The binder covers a largely hydrophobic surface of loops and strands, edged by a helix, on a nuclease from a Magnetococcales bacterium.

Target sequence, possibly a single domain: MKIILTLIILLLSKTAYANESVISATVLRIIDGDTIEVKAHPWPGFNPVIKIRLLAIDTPELKGKCPQEKKLAIQAKEYLTSITPSSVMLHEVQYGKYAGRLLAEIHADDINLSNALIEKGYARAYDGGQRQGWCP

Starting sequence of the 85-residue helical minibinder: SKPFLMKLFRNFLGANQEYMDAPPGDKEKRRALERRAFELVIYFRINGEREHIPVLQAAYENLMGGDLERADIALRELSRMVEAQ

The predicted pose of the binder on its target:
């Protein structure tokens, strides 16, 4: 019984997850304006808790250099909280260049959360160059 | 890269051993093992090494199910596959 069920689960997992670039996840909490803690669901029975940084954006830091950056960071976190449902899809999960951080595009239904932050002015598109500051 | 893969694999083996050494039901050791396993899943997906994922899954699931013999067999096969890269 368990061997047959394990083989069926492995076959389904291999077919579904190996061919799919997305991983479903349950949102546990919003850490800041670019980082969300989730319980990912790569296959049934395997549900790791991980922190995901939003891919390809720069956001103000909660511990920023100036009061304006700190305020904007709080606003970004509050906005991200307001638009992030309990269930999301992780796209293009990958490693950051340093410190072993995981990155992804996070989609709430048909909304890319990074794009929503950029549109509100809470994030800037970023692909690895020199960062612009958030302080006057 | 092979050095980065070996780092991830050693981290996973370490977490696997710590889980085995811990009292049954240790949630912190299980979560650490789960995270290290997920890191390898992501590596294998990114680098087009998807054939490693079912072997990792077998090692993990047999360990969680208490079948240490089958978990060890899968771990040794995964080690062979990783080292052959």
């Amino acid at each position: 019984m368990k061997i047959i069920l394990t083989l069926i689960i492995l076959l389904l997992s291999k077919t579904a997850y190996a061919n799919e670039s997305v991983i479903s996840a349950t949102v546990l909490r919003i850490i800041d304006g670019d980082t969300i803690e989730v319980k990912a669901h790569p296959w049934p029975g395997f549900n790791p808790v991980i922190k995901i940084r939003l891919l390809a954006i720069d956001t103000p830091e909660l511990k920023g250099k100036c009061p304006q950056e700190k305020k904007l960071a709080i606003q970004a976190k509050e906005y991200l909280t307001s638009i992030t449902p309990s269930s999301v899809m992780l796209h293009e999960v990958q490693y950051g260049k340093y410190a072993g951080r995981l990155l992804a595009e996070i989609h709430a239904d048909d909304i890319n959360l990074s794009n929503a932050l950029i549109e509100k002015g809470y994030a800037r598109a970023y692909d690895g160059g020199q960062r612009q500051g958030w302080c006057p | 890269s092979k050095p980065f893969l070996m780092k991830l694999f050693r981290n996973f083996l370490g977490a696997n051993q710590e889980y085995m050494d811990a009292p049954p039901g240790d949630k912190e050791k299980r979560r650490a093992l789960e995270r290290r396993a997920f890191e390898l899943v992501i590596y294998f997906r990114i680098n087009g090494e998807r054939e490693h994922i079912p072997v990792l899954q077998a090692a993990y699931e047999n360990l969680m199910g208490g079948d240490l013999e089958r978990a060890d067999i899968a771990l040794r096969e995964l080690s062979r596959m990783v080292e052959a890269q």

All structures and binding effects here are computed and await experimental confirmation. Each variant is built on and compared with the incumbent, the best design so far.

## Variant 1

Arg50Gln with Gln57Glu in the binder is expected to lower affinity sharply. In helix 3, Gln50 hydrogen-bonds to target Glu20, giving up arginine's bonds to the backbone of target Tyr17 and Ala18. Glu57 still touches target Trp43, where its charge may be unwelcome. The starting design stays.

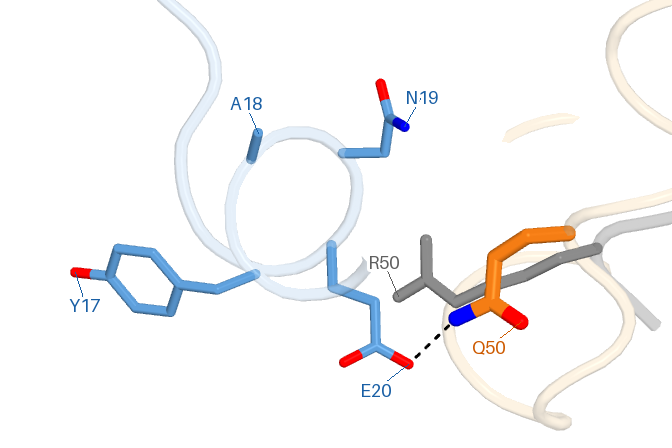
Arg50Gln near target Tyr17, Ala18 and Glu20, with the old side chain gray, the new one orange and target residues blue. Here and below, any dashes link polar atoms that lie close in one sampled model; some don't hold up in repeat predictions, and the text doesn't count them.

## Variant 2

Following Phe38Met and Tyr60Thr, predicted affinity decreases steeply. Methionine in helix 2 loses the ring's contacts with target Ala40, Ile50 and Leu102, while threonine in helix 3 no longer reaches target Phe46. New hydrogen bonds elsewhere apparently cannot replace this packing.

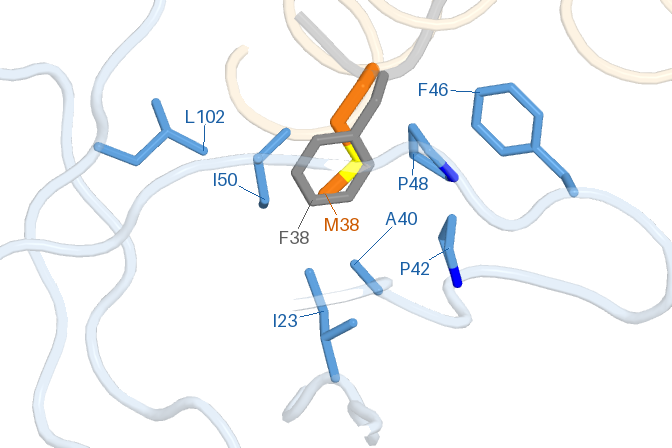
Phe38Met among target Ile23, Phe46, Ile50 and Leu102.

## Variant 3

With Leu8Lys and Leu40His, the modelled binder appears to bind far less tightly. Leu8, in helix 1, rests against target Tyr95, which Leu40 only grazes. The variant cannot be placed reliably, so any penalty for losing these hydrophobic side chains is conjecture.

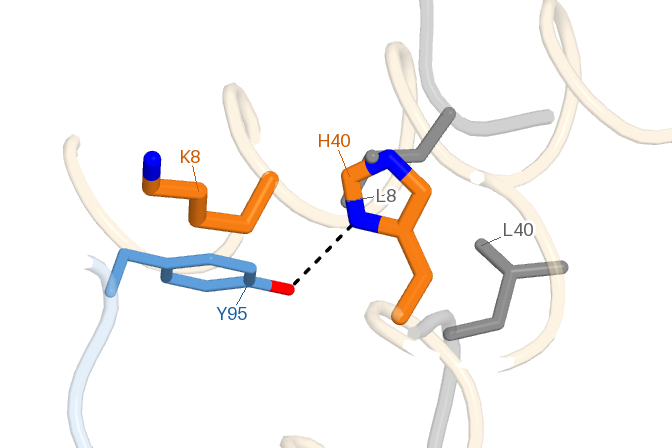
Leu8Lys and Leu40His near target Tyr95.

## Variant 4

Phe4Leu with Gln57Met is expected to raise affinity. Leucine in helix 1 keeps the contact with target Tyr95. Methionine touches target Phe46 as well as Trp43, and its flexible, nonpolar chain plausibly suits these rings. Credit cannot be divided, and both mutations enter the new incumbent.

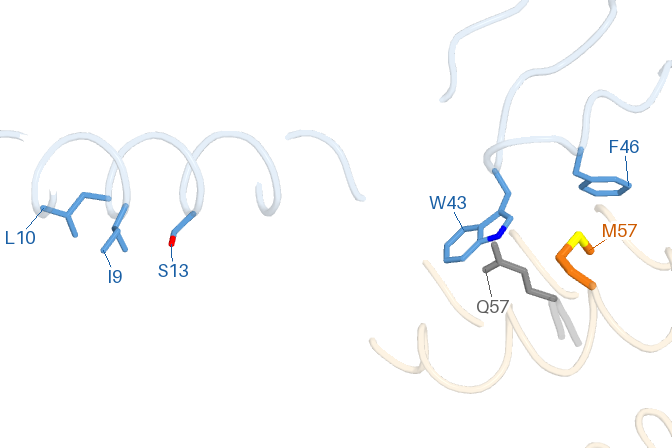
Gln57Met beside target Trp43 and Phe46.

## Variant 5

Predicted affinity following Arg35Phe and Ile42Leu increases. In helix 2, Arg35 touches only target Gly100, whereas phenylalanine also reaches Ile50, Ala99, Arg101 and Leu102, probably burying more hydrophobic surface. Leu42 keeps target Val93 and trades Ile23 for Tyr95. This pair is carried forward too.

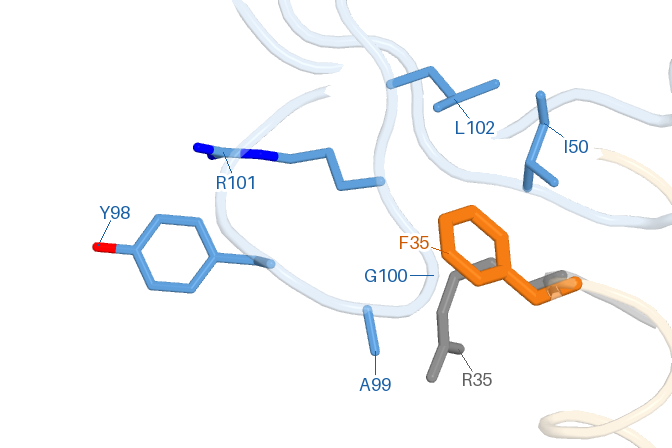
Arg35Phe against target Ile50, Ala99, Gly100, Arg101 and Leu102.

## Variant 6

With Glu34Lys and Val41Tyr, the modelled binder appears to bind less tightly. Lysine retains target Phe46 and Pro48 but loses glutamate's hydrogen bond to the target Val49 backbone. Tyrosine exchanges target Phe46 for Trp43 and bonds to the Pro42 backbone. Either the reversed charge or the added bulk on helix 2 could be responsible.

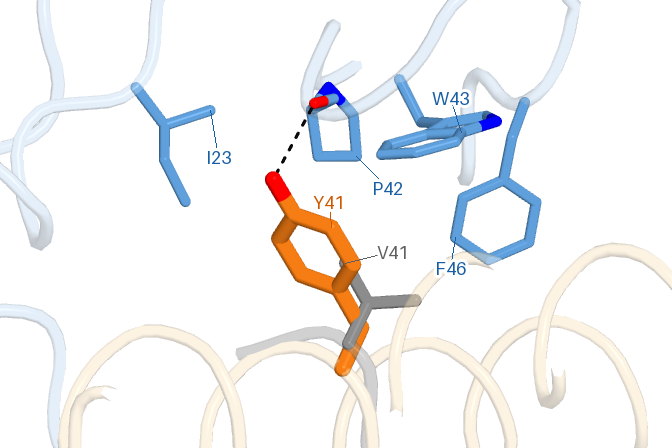
Val41Tyr near target Pro42, Trp43 and Phe46.

## Variant 7

Phe35His with Met57Ile is expected to lower affinity. The smaller, more polar histidine keeps only target Ile50 and Gly100, and branched isoleucine holds target Phe46 but loses Trp43. Reduced packing at both sites is a likely explanation.

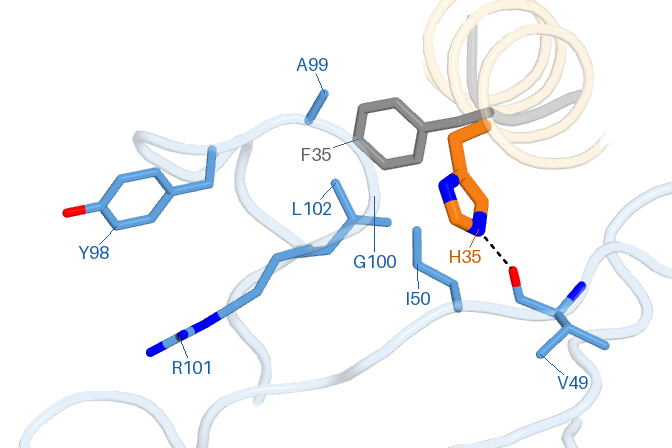
Phe35His near target Ile50, Gly100 and Leu102.

## Variant 8

After Glu34Met and Arg36Ala, predicted affinity is maintained, and the incumbent stays. Methionine lies against target Phe46 and Pro48 without the bond to Val49, suggesting that this bond is dispensable. Arg36 merely brushes target Ala99, so alanine has little to lose.

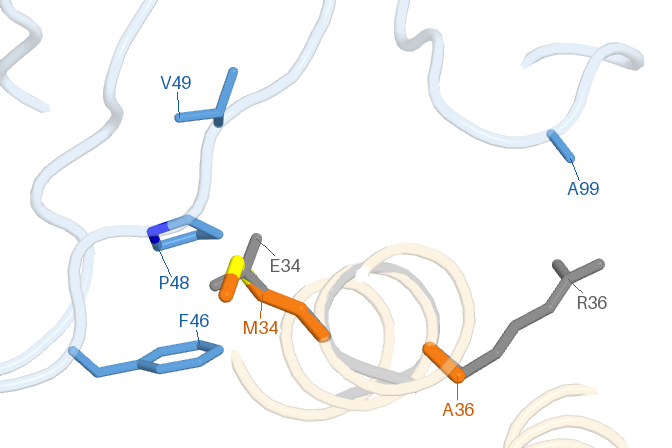
Glu34Met and Arg36Ala near target Phe46, Pro48, Val49 and Ala99.

## Variant 9

With Leu42Ile and Met57Arg, the modelled binder appears to bind much less tightly. Isoleucine preserves the contacts with target Val93 and Tyr95. Arginine keeps target Trp43 but loses Phe46, as does binder Val41. A charge beside these rings is the likelier culprit, though neither mutation is tested alone.

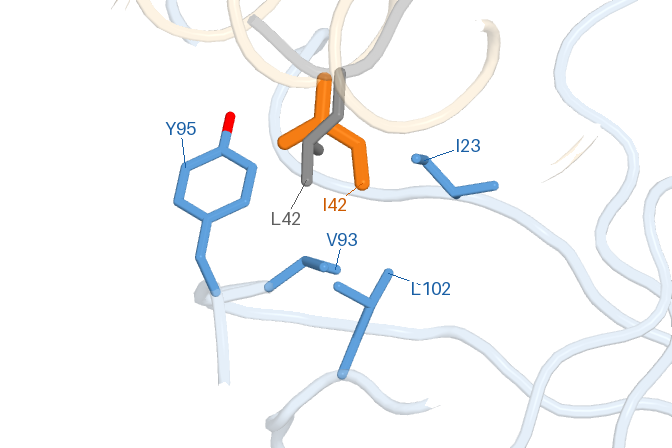
Leu42Ile beside target Val93 and Tyr95.

## Variant 10

Ala37Met with Pro54Ile is expected to leave affinity intact. Position 37, in helix 2, still meets target Phe46, and position 54, in helix 3, still meets target Trp43. The larger side chains find no additional partners, and neither is adopted.

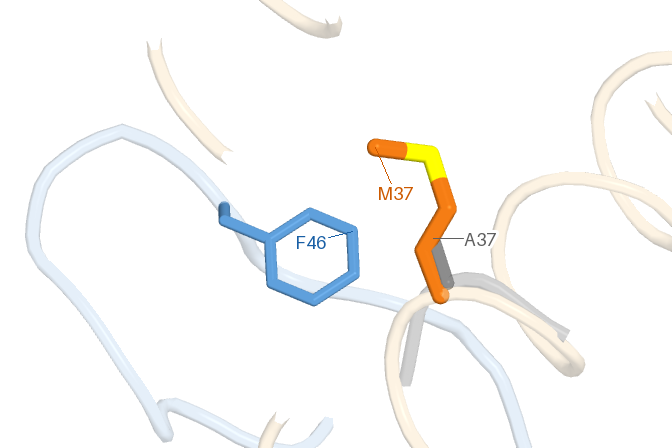
Ala37Met against target Phe46.

## Variant 11

Following Phe35Tyr and Phe38Trp, predicted affinity decreases. Tryptophan retains all of Phe38's partners, but Tyr35 keeps only target Gly100, hydrogen-bonding to its backbone. Two enlarged rings sharing target Ile50 and Leu102 may crowd each other.

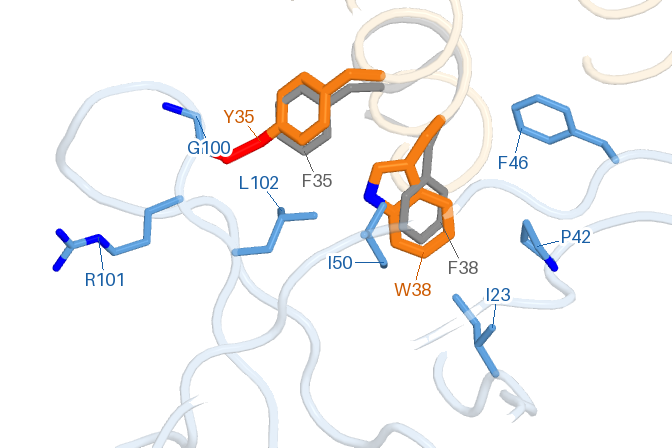
Phe35Tyr and Phe38Trp around target Ile50, Gly100 and Leu102.

## Variant 12

With Leu8Ile and Ile53Val, the modelled binder appears to bind just as tightly. These conservative swaps preserve contact with target Tyr95 and Trp43, respectively, so both sites seem to tolerate modest changes in aliphatic shape. The incumbent stands.

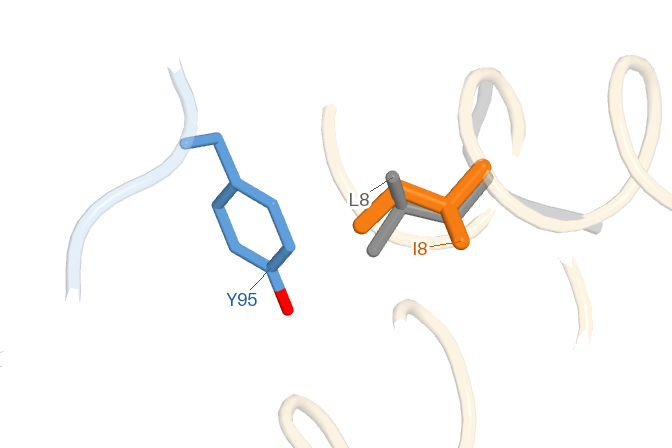
Leu8Ile against target Tyr95.

## Variant 13

Leu8Gln with Ile53Phe is expected to lower affinity greatly. Glutamine adds a hydrogen bond to target Tyr95, but puts a polar group in a hydrophobic contact. Phe53 still meets target Trp43, while binder Arg50 and Pro54 lose it, perhaps displaced by the larger ring.

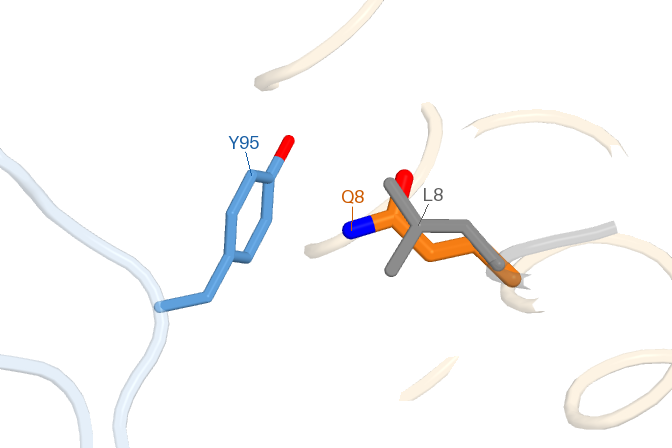
Leu8Gln beside target Tyr95.

## Variant 14

Predicted affinity following Phe35Tyr and Arg45Ile is maintained. With Phe38 as its neighbor, Tyr35 keeps most of phenylalanine's contacts, consistent with crowding in variant 11. Ile45, in helix 2, touches target Pro42 but forfeits arginine's salt bridge to target Glu20 and its bonds to the target backbone, at no evident net cost. Neither mutation is retained.

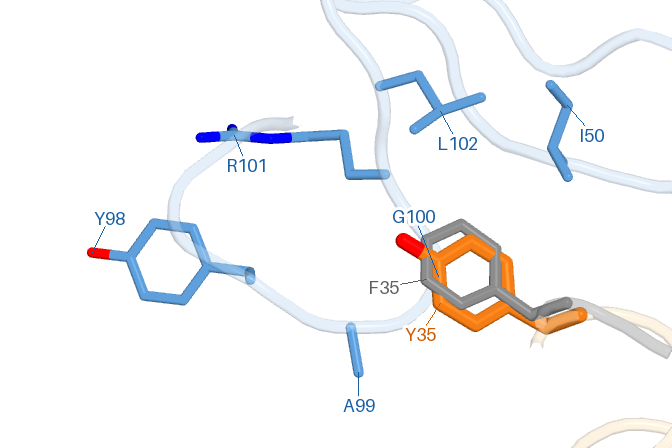
Phe35Tyr against target Ile50, Ala99, Gly100 and Leu102.

## Variant 15

With Glu34Tyr and Ala37Ile, the modelled binder appears to bind far less tightly. Both positions still touch target Phe46, and Tyr34 keeps Pro48. The bond to target Val49 disappears, but Met34 also lacks it without harm, so the contacts do not explain this drop.

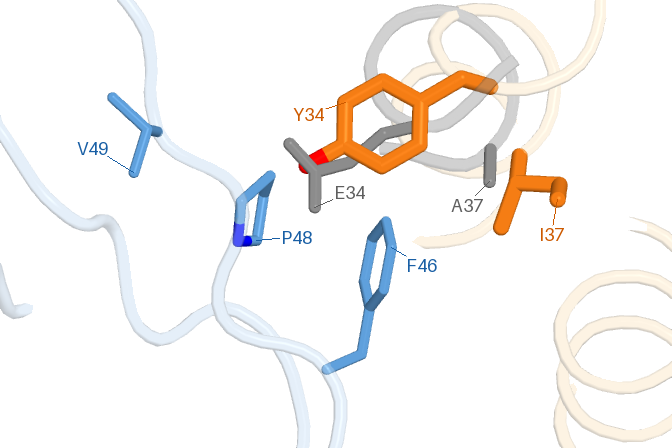
Glu34Tyr and Ala37Ile near target Phe46, Pro48 and Val49.

## Variant 16

Phe38Leu with Leu42Arg is expected to lower affinity. Leucine loses target Ile23, Ala40 and Leu102. Arginine hydrogen-bonds to target Tyr95 and the Val93 backbone, while binder Glu39 loses its backbone bond to Tyr95. The new polar contacts apparently do not offset these losses.

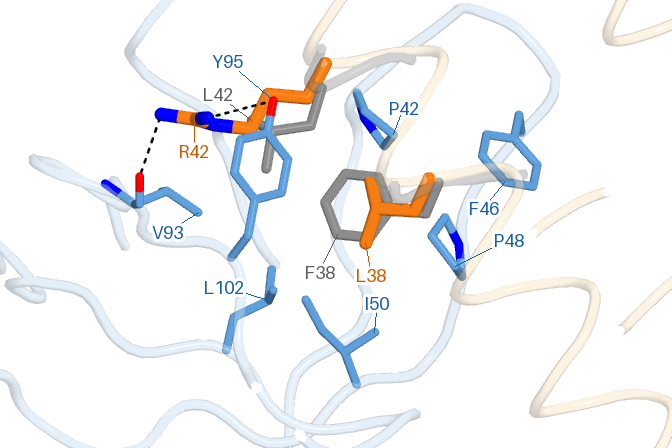
Phe38Leu and Leu42Arg near target Phe46, Ile50, Val93, Tyr95 and Leu102.

## Variant 17

After Ala37Val and Leu42Met, predicted affinity is maintained, leaving the incumbent in place. Valine preserves the contact with target Phe46. Methionine keeps target Val93 and swaps Tyr95 for Ile23, seemingly an even exchange of nonpolar contacts.

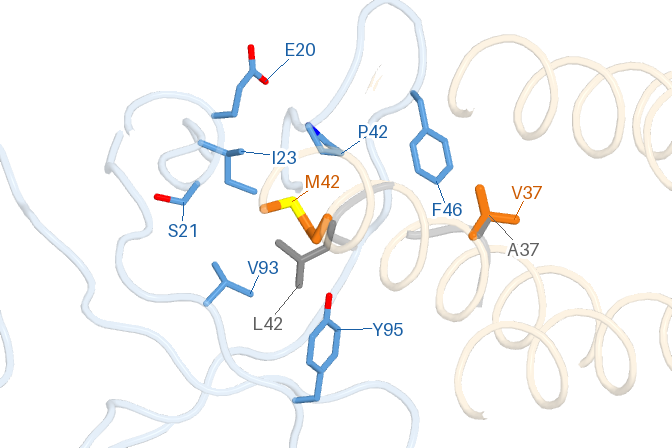
Ala37Val and Leu42Met near target Ile23, Phe46, Val93 and Tyr95.

## Variant 18

With Glu34Val and Tyr60Phe, the modelled binder appears to bind much less tightly. Both original residues touch target Phe46, but the variant's placement is too uncertain to assign new contacts. Valine's poor fit in helices or the missing tyrosine hydroxyl could contribute.

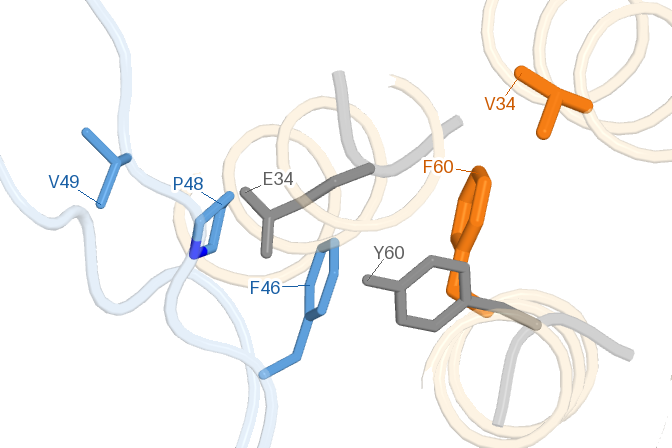
Glu34Val and Tyr60Phe, laid onto the incumbent's pose, near target Phe46, Pro48 and Val49.

## What the target wants

The best design overall is variant 5, carrying Phe4Leu, Arg35Phe, Ile42Leu and Gln57Met. Its interface is modelled with confidence, and it is predicted to bind far better than the starting design.

Final sequence: SKPLLMKLFRNFLGANQEYMDAPPGDKEKRRALEFRAFELVLYFRINGEREHIPVLMAAYENLMGGDLERADIALRELSRMVEAQ

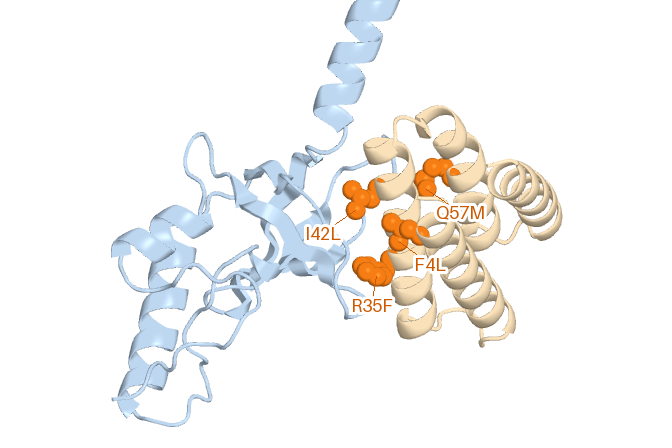
The final complex, with the target pale blue, the binder pale orange and side chains that differ from the start as orange spheres.

Because mutations come in pairs, individual preferences remain inferences. The predictions favor an aromatic center on binder helix 2, with Phe38 reaching from target Ile23 to Phe46 and Leu102, and phenylalanine or possibly tyrosine at 35 covering target Ile50 and Gly100. Around it, they favor nonpolar side chains at binder positions 4, 8 and 42 facing target Tyr95 and Val93. They also favor Met57 spanning target Trp43 and Phe46, supported by binder Val41, Tyr60 and a modest aliphatic residue at 53. Binder positions 36, 37, 45 and 54 allow some variation, and 34 accepts glutamate or methionine.

The predictions disfavor shrinking binder Phe38, enlarging both central rings together, placing charge at 57 or polarity at 8, and adding aromatic bulk at 34, 41 or 53. On this surface, they favor well-fitted hydrophobic packing over extra hydrogen bonds.